Scientist: The target is a type II toxin-antitoxin system HicB family antitoxin from Micrococcaceae: MRRYLELTVVANVQVVNEDGAWAVFMPGQPFAAEATELGEALADFVDALRDYAEDWEDHLHAAPNHRENWALVQLIDLCTDQQLAAWLTGSVA

The starting antibody Fv, numbered sequentially along each chain, is: VH: QVQLKESGPGLVAPSQSLSITCTVSGFSLTVYFMNWVRQPPGKGLEWLGMILGRGYAQYNSALKSRLSISKDNSKSQVFLKMNSLHTDDTARYYCAREYRPKSMYWGQGTTLTVSS VL: DIQMTQSPASLSASVGETVTITCRASGNVGGYLAWYQQKQGKSPQLLVYYAVVLVDGVPSRFSGSGSGTQYSLKINSLQPEDFGSYYCQHLNNPPRTFGGGTKLEIK

This is the structural model for those sequences.
Amino acid sequence: MRRYLELTVVANVQVVNEDGAWAVFMPGQPFAAEATELGEALADFVDALRDYAEDWEDHLHAAPNHRENWALVQLIDLCTDQQLAAWLTGSVA
Amino acid sequence: QVQLKESGPGLVAPSQSLSITCTVSGFSLTVYFMNWVRQPPGKGLEWLGMILGRGYAQYNSALKSRLSISKDNSKSQVFLKMNSLHTDDTARYYCAREYRPKSMYWGQGTTLTVSS
Amino acid sequence: DIQMTQSPASLSASVGETVTITCRASGNVGGYLAWYQQKQGKSPQLLVYYAVVLVDGVPSRFSGSGSGTQYSLKINSLQPEDFGSYYCQHLNNPPRTFGGGTKLEIK
Repeated sequence: MRRYLELTVVANVQVVNEDGAWAVFMPGQPFAAEATELGEALADFVDALRDYAEDWEDHLHAAPNHRENWALVQLIDLCTDQQLAAWLTGSVA
Repeated sequence: QVQLKESGPGLVAPSQSLSITCTVSGFSLTVYFMNWVRQPPGKGLEWLGMILGRGYAQYNSALKSRLSISKDNSKSQVFLKMNSLHTDDTARYYCAREYRPKSMYWGQGTTLTVSS
Repeated sequence: DIQMTQSPASLSASVGETVTITCRASGNVGGYLAWYQQKQGKSPQLLVYYAVVLVDGVPSRFSGSGSGTQYSLKINSLQPEDFGSYYCQHLNNPPRTFGGGTKLEIK
């Protein structure tokens, strides 16, 4: 399940370095993070994803727009933090 | 306890520059995004810009040439600077902490009057 | 940039009535939308986030709905304390733009 979702969940993740800071964004979604080190920026981004997944499971799984994030939420739930960080950097290409 | 406190000059002449400071407590500026919003008297809310945890900033495109947002994480302060002030810049200026990605938690705001 | 068009700009209604305020976005905001209430002389206060989730402590007569580019705030059985101004805001990709506001007056 996890590997299938890694290949099929489409996310336009952008990872940029500007002025000595790393920023991570997901266009079309509100998630963003920034830190001096890439690993810290990715860890903050993963935390934002997990916060959304919790809210999704509590309130949003049937709500319009949000229910369409089902596959993303499943991926978040099935991954370790390291696996999510790897997915985020692999999907930039 | 989360607190946001805006402080600024109150009154400024046209063509001069504005500097407003938002001092925060109860959370880390390295973790939360901060926003600036203004409200002219009797009018609606206008988003001015935001600054991310390490200092990456984005601005309202109509005002970008006149705005600068910066912060000092060690002092728990966020700064709004605006050049070339016009009487239309008279407003209450708010800083706000962004809840990811839910909403904003607002300060009380500080009033700026731009008048001769 | 996504523009938020809020309607009506003003509204008068009696206690006990039901009112609906709408926001239209110039592009899809994906359900990342908040509603705020602002009493005269006060900072805005959050009512609804994620377009549909009511903040704990906000009366259940408030509800948010919508998706994509069109969103609504509904207030059932208006109470005297509900008068004030209401704003939508999208929290998808920046800029985090606001609707123009709705002034709600109780008759």

Colleague: Every structure and outcome we discuss is predicted, and none rests on a binding measurement.

Scientist: In the first step, how does changing light valine 53 to glutamine affect binding?

Colleague: It sharply erodes predicted binding against the baseline, our best design so far. Light Val53, in CDR-L2, rests against target His59. Glutamine is longer and polar, which may suit that small contact poorly, but the variant has no reliable pose to confirm this. Valine stays.

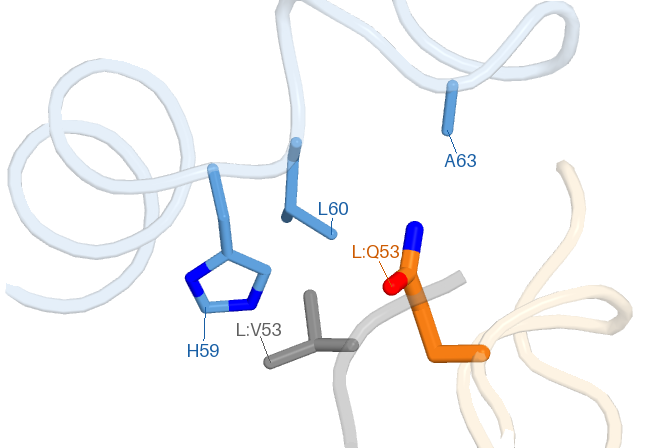
Light valine 53 to glutamine, with the old side chain in gray, the new one in orange, and target His59, Leu60 and Ala63 in blue. These views use one predicted model apiece and draw its polar contacts as dashes; the text follows the consensus of the predictions, so the two can differ.

Scientist: Will the target be bound less tightly after changing light tyrosine 32 to valine?

Colleague: Yes, far less tightly, by prediction. Light Tyr32, in CDR-L1, hydrogen bonds to target Gln29 and Asn69 and nestles against Gln29, Pro30, Tyr52 and His66. The variant cannot be placed with confidence, but valine has neither ring nor hydroxyl and probably cannot span that surface.

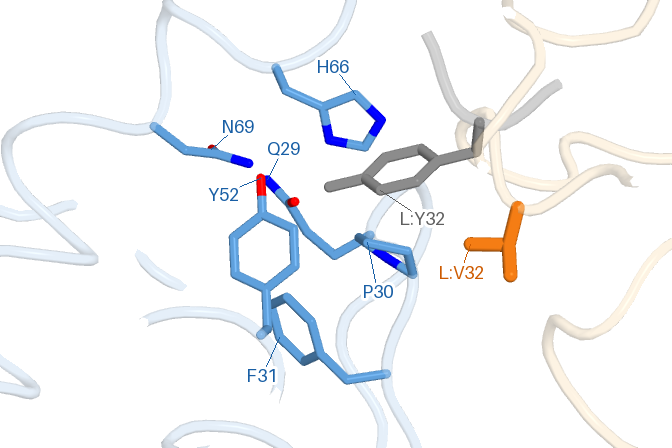
Light tyrosine 32 to valine, with target Gln29, Pro30, Tyr52, His66 and Asn69.

Scientist: Does light asparagine 93 to serine retain, exceed or fall short of the baseline's binding?

Colleague: It is predicted to fall short. Light Asn93, in CDR-L3, lies against target Pro27 and hydrogen bonds to the backbone of Gly28 and Gln29. Serine only grazes this loop, perhaps because it is too short to make those bonds. Heavy Tyr56 gains packing with target Glu34, but that does not make up the difference.

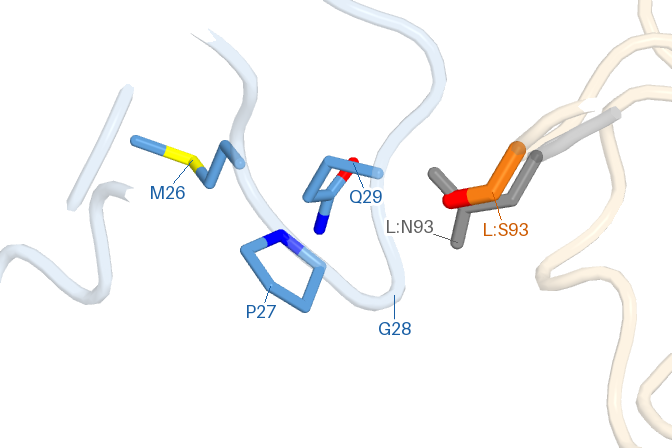
Light asparagine 93 to serine, with target Met26, Pro27, Gly28 and Gln29.

Scientist: What happens to affinity with heavy arginine 54 to aspartate and light glycine 30 to lysine together?

Colleague: Predicted affinity falls steeply, and no dependable pose emerges. Heavy Arg54, in CDR-H2, sits against target Glu34 and Ala35 and bonds to Glu34 through its backbone. Light Gly30 just brushes target Asn65 and His66. Aspartate might be repelled by Glu34, or lysine might crowd CDR-L1; this step cannot separate the two.

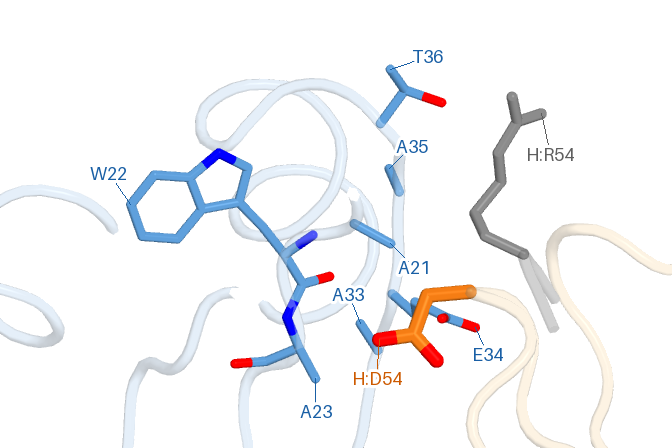
Heavy arginine 54 to aspartate, laid onto the baseline's pose, with target Glu34, Ala35 and Thr36.

Scientist: Give me a verdict on light proline 94 to tyrosine: tighter, looser or the same?

Colleague: Much looser, as modelled. Light Pro94 has no consistent contact with the target and the variant's placement is uncertain, so contacts don't explain it. Proline restricts the backbone and may hold CDR-L3 in shape for its neighbours' hydrogen bonds.

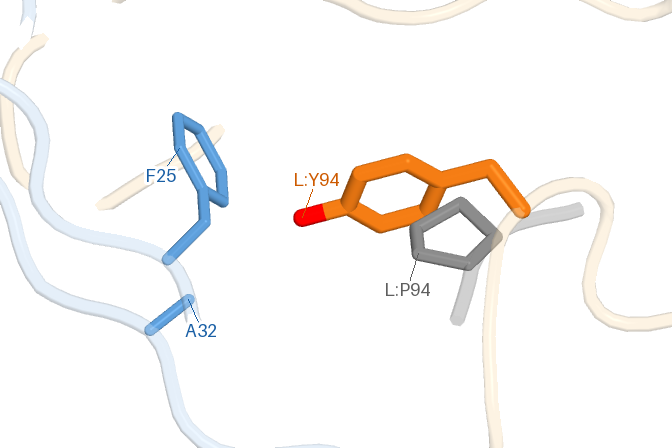
Light proline 94 to tyrosine, laid onto the baseline's pose, with target Phe25 and Ala32.

Scientist: How would you characterise heavy tyrosine 56 to leucine combined with light asparagine 28 to arginine?

Colleague: Impaired binding is predicted. Heavy Tyr56 lies against target Glu18 and Phe25 and makes a backbone hydrogen bond to Glu34, whereas leucine scarcely reaches Glu34. Light Asn28 only skims target Asn65, and arginine there gains a salt bridge to Glu68.

Elsewhere, heavy Leu52 loses its packing with target Phe25, and hydrogen bonds from light Gly31 to target Asn65 and light Tyr50 to target Asp55 disappear. The losses seem to outweigh the salt bridge, though neither change can be blamed alone.

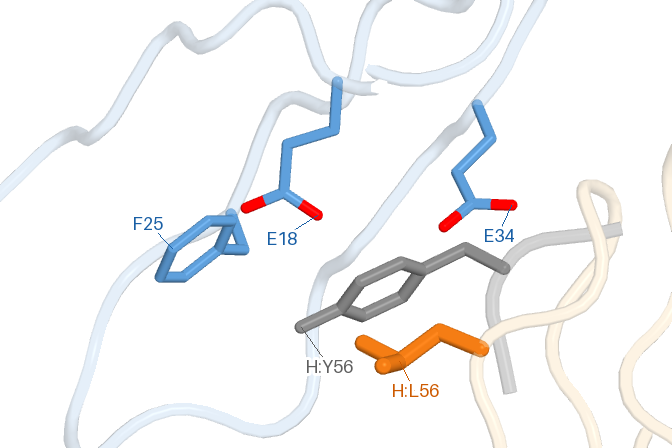
Heavy tyrosine 56 to leucine, with target Glu18, Phe25 and Glu34.

Scientist: Briefly, what does light asparagine 93 to leucine do to binding?

Colleague: It erodes modelled binding. Leucine reaches target Phe25 but cannot make asparagine's bonds to the Gly28 and Gln29 backbone, and the pose shifts. Light Gly66 gains a backbone bond to target Asn65, while heavy Phe33, Leu52 and Gly53 lose their respective interactions with target Ala32, Phe25 and Glu34. Taken with serine, this suggests the position needs both reach and polarity.

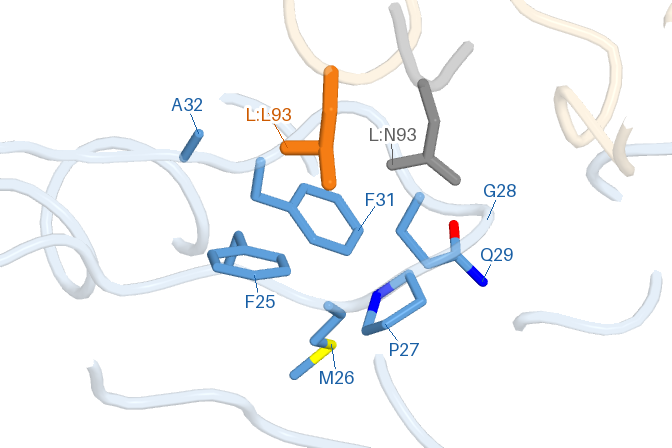
Light asparagine 93 to leucine, with target Phe25, Pro27, Gly28 and Gln29.

Scientist: Is the target held less tightly after light glycine 31 to threonine plus light leucine 91 to valine?

Colleague: Yes, the expected hold is far weaker, with no trustworthy pose. The backbone of light Gly31 hydrogen bonds to target Asn65 and His66, while light Leu91 hardly meets target Pro30. A branched threonine could obstruct that close backbone approach, but the valine may contribute too.

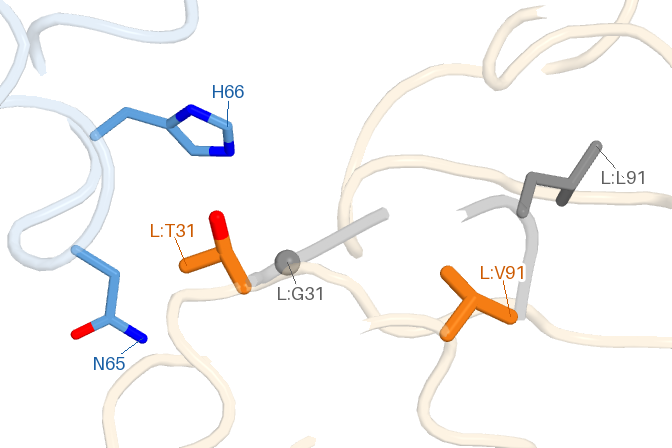
Light glycine 31 to threonine and light leucine 91 to valine, with target Asn65 and His66.

Scientist: Does light asparagine 28 to tyrosine match, exceed or fall short of the baseline?

Colleague: Its predicted binding falls far short. Light Asn28, in CDR-L1, has only a glancing contact with target Asn65, and the variant has no clear placement, so the contacts leave this unexplained. A bulky ring may fit poorly here. The starting design is still the baseline.

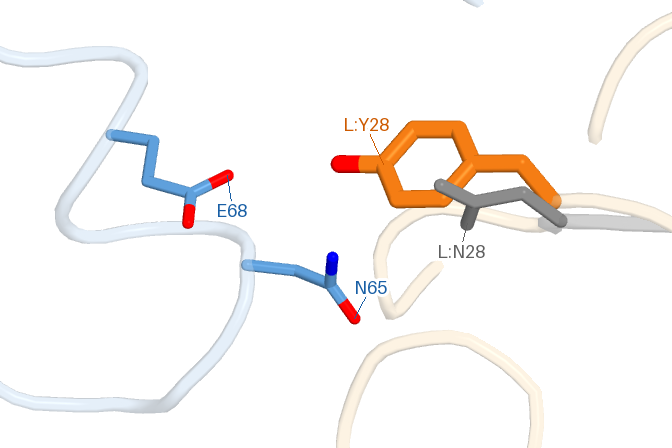
Light asparagine 28 to tyrosine, laid onto the baseline's pose, with target Asn65 and Glu68.

Scientist: What happens to affinity when we change heavy arginine 54 to phenylalanine?

Colleague: Predicted affinity rises greatly, and this becomes the baseline. Phenylalanine keeps the backbone bond to target Glu34 and the packing against Glu34 and Ala35, and extends to Thr36. Heavy Gly53 loses its own backbone bond to Glu34. A flat ring probably covers this strand and the adjoining loop better than a flexible, charged chain does.

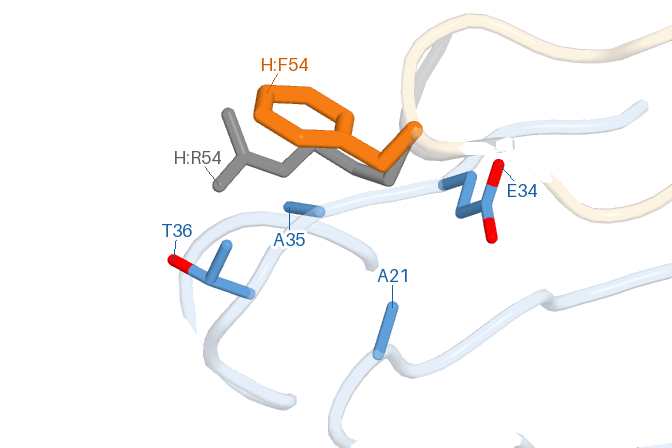
Heavy arginine 54 to phenylalanine, with target Ala21, Glu34, Ala35 and Thr36.

Scientist: And your verdict on heavy valine 31 to serine: tighter, looser or the same?

Colleague: Tighter, by prediction, so serine joins heavy Phe54 in the baseline. Neither residue at this CDR-H1 position makes a lasting target contact, so the interface offers no explanation. A small polar side chain might suit the loop or its exposure to water, but that is conjecture.

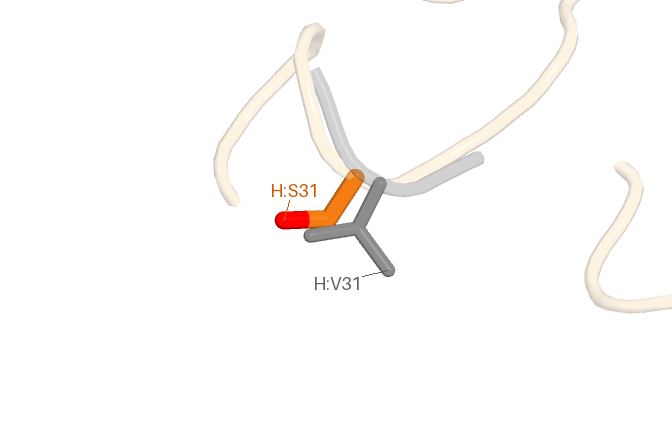
Heavy valine 31 to serine, with no target residue near enough to be drawn.

Scientist: Characterise the outcome of heavy phenylalanine 54 to lysine.

Colleague: Computed binding is badly impaired, and the pose becomes uncertain. Lysine removes the ring that covers target Glu34, Ala35 and Thr36. A positive charge near Glu34 might look attractive, but both lysine and arginine trail phenylalanine by a wide margin, suggesting that packing matters more here.

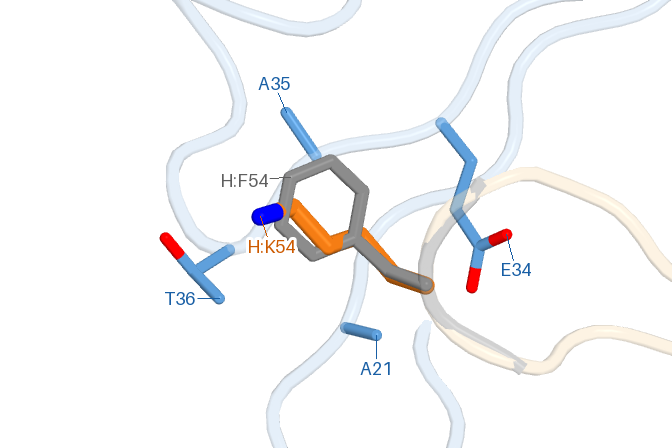
Heavy phenylalanine 54 to lysine, with target Ala21, Glu34, Ala35 and Thr36.

Scientist: How does heavy phenylalanine 54 to tyrosine alter binding?

Colleague: It leaves predicted binding about as it is. Tyrosine makes the same backbone bond to target Glu34 and covers the same stretch through Thr36. The ring seems to do the work, with no evident benefit from the hydroxyl. The baseline keeps phenylalanine.

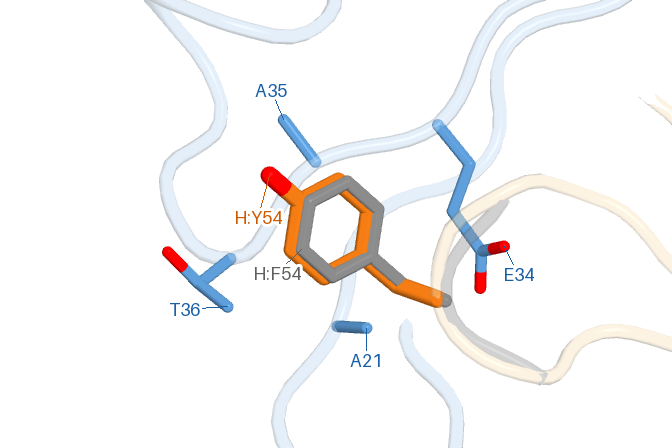
Heavy phenylalanine 54 to tyrosine, with target Ala21, Glu34, Ala35 and Thr36.

Scientist: Will the target be bound less tightly after light tyrosine 32 to phenylalanine?

Colleague: Yes, less tightly, as modelled. The ring still meets target Pro30, Tyr52 and His66, but the hydrogen bonds to Gln29 and Asn69 go, along with the packing against Gln29. At this position the hydroxyl appears to matter, because it has polar partners. Tyrosine stays.

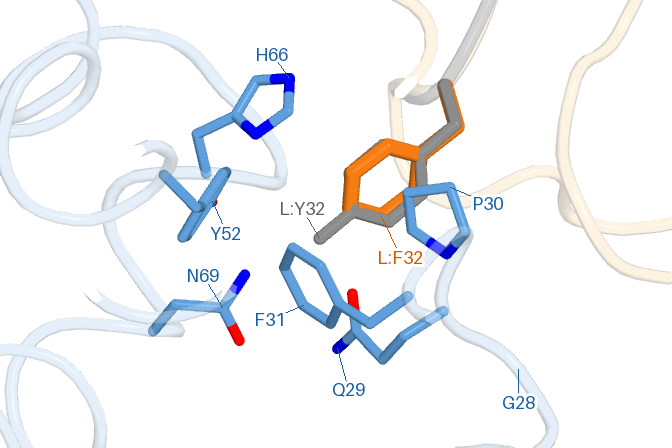
Light tyrosine 32 to phenylalanine, with target Gln29, Pro30, Tyr52, His66 and Asn69.

Scientist: Take heavy glycine 53 to glutamine with light asparagine 92 to serine. Does that retain, exceed or fall short of the baseline's binding?

Colleague: It is predicted to exceed it, and both changes enter the baseline. Heavy Gly53 has only a marginal contact with target Glu34. Glutamine bonds to Glu34 through its backbone, while its side chain hydrogen bonds to the Glu34 backbone and to target Asp44, linking a strand and a helix. Light Ser92 keeps asparagine's bond to the backbone of target Gly28.

Light Tyr49 also gains a hydrogen bond to target Asp55, although light Tyr32 loses its packing with target Tyr52, and light Asn93 gives up target Pro27 and its bond to the Gln29 backbone. The new bonds plausibly explain the gain, but neither change is tried alone.

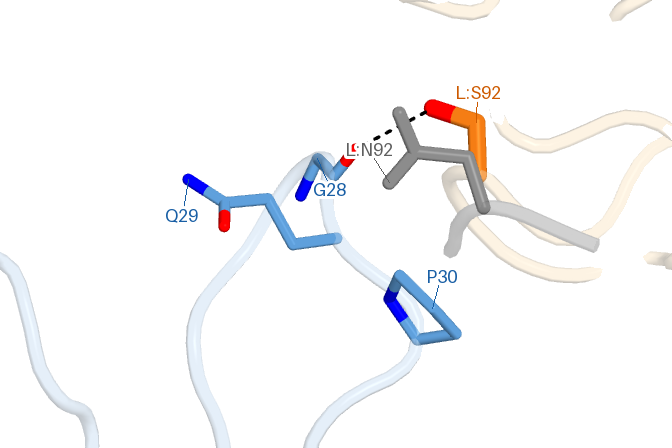
Light asparagine 92 to serine, with target Gly28, Gln29 and Pro30.

Scientist: What happens to affinity with heavy proline 101 to leucine?

Colleague: Predicted affinity holds roughly steady. Either residue at this CDR-H3 position leans on target Pro30. With leucine, heavy Arg100 loses its bond to the target Asp44 backbone and its salt bridge to Asp47, and light Tyr49 loses its bond to target Asp55. The contacts don't show why that costs so little. Proline stays.

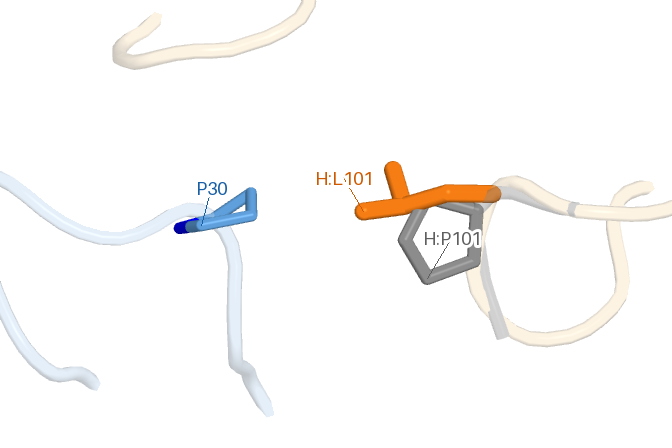
Heavy proline 101 to leucine, with target Pro30.

Scientist: Which design comes out best overall?

Colleague: The one carrying heavy valine 31 to serine, heavy glycine 53 to glutamine, heavy arginine 54 to phenylalanine and light asparagine 92 to serine. Its predicted binding is far better than the start's, and its interface is modelled with confidence.

Its sequence is: VH: QVQLKESGPGLVAPSQSLSITCTVSGFSLTSYFMNWVRQPPGKGLEWLGMILQFGYAQYNSALKSRLSISKDNSKSQVFLKMNSLHTDDTARYYCAREYRPKSMYWGQGTTLTVSS VL: DIQMTQSPASLSASVGETVTITCRASGNVGGYLAWYQQKQGKSPQLLVYYAVVLVDGVPSRFSGSGSGTQYSLKINSLQPEDFGSYYCQHLSNPPRTFGGGTKLEIK

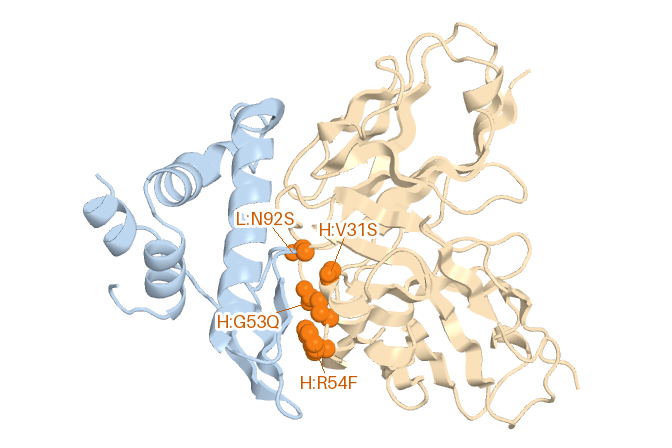
The whole final complex, with the target in pale blue, the binder in pale orange and the side chains that differ from the start as orange spheres.

Scientist: So what does this target want from a binder?

Colleague: On the heavy chain, the predictions favor a CDR-H2 whose backbone bonds to target Glu34. They prefer an aromatic ring at heavy 54, either phenylalanine or tyrosine. The best design also has heavy Leu52 and Tyr56 against target Phe25, and heavy Gln53 reaching target Asp44, though that glutamine is supported only alongside light Ser92. Heavy Ser31 is favored without a steady contact. Positive charge finds its partners in CDR-H3, where heavy Arg100 pairs with target Asp44 and Asp47, and heavy Lys102 with target Asp51 and Asp55.

On the light chain, they favor Tyr32 with both ring and hydroxyl, a compact Val53 against target His59, and an Asn93 amide that reaches the target Gly28 backbone. Light Tyr50 spreads across target Tyr52, Asp55, Leu60 and His66, while light Gly31 brings its backbone up to target Asn65 and His66.

They argue against lysine or arginine at heavy 54, glutamine at light 53, serine or leucine at light 93, and tyrosine at light 28 or 94, even though those last two positions hardly meet the target. Replacing light Gly30, light Gly31 or heavy Tyr56 also looks risky, although that evidence comes only from paired changes.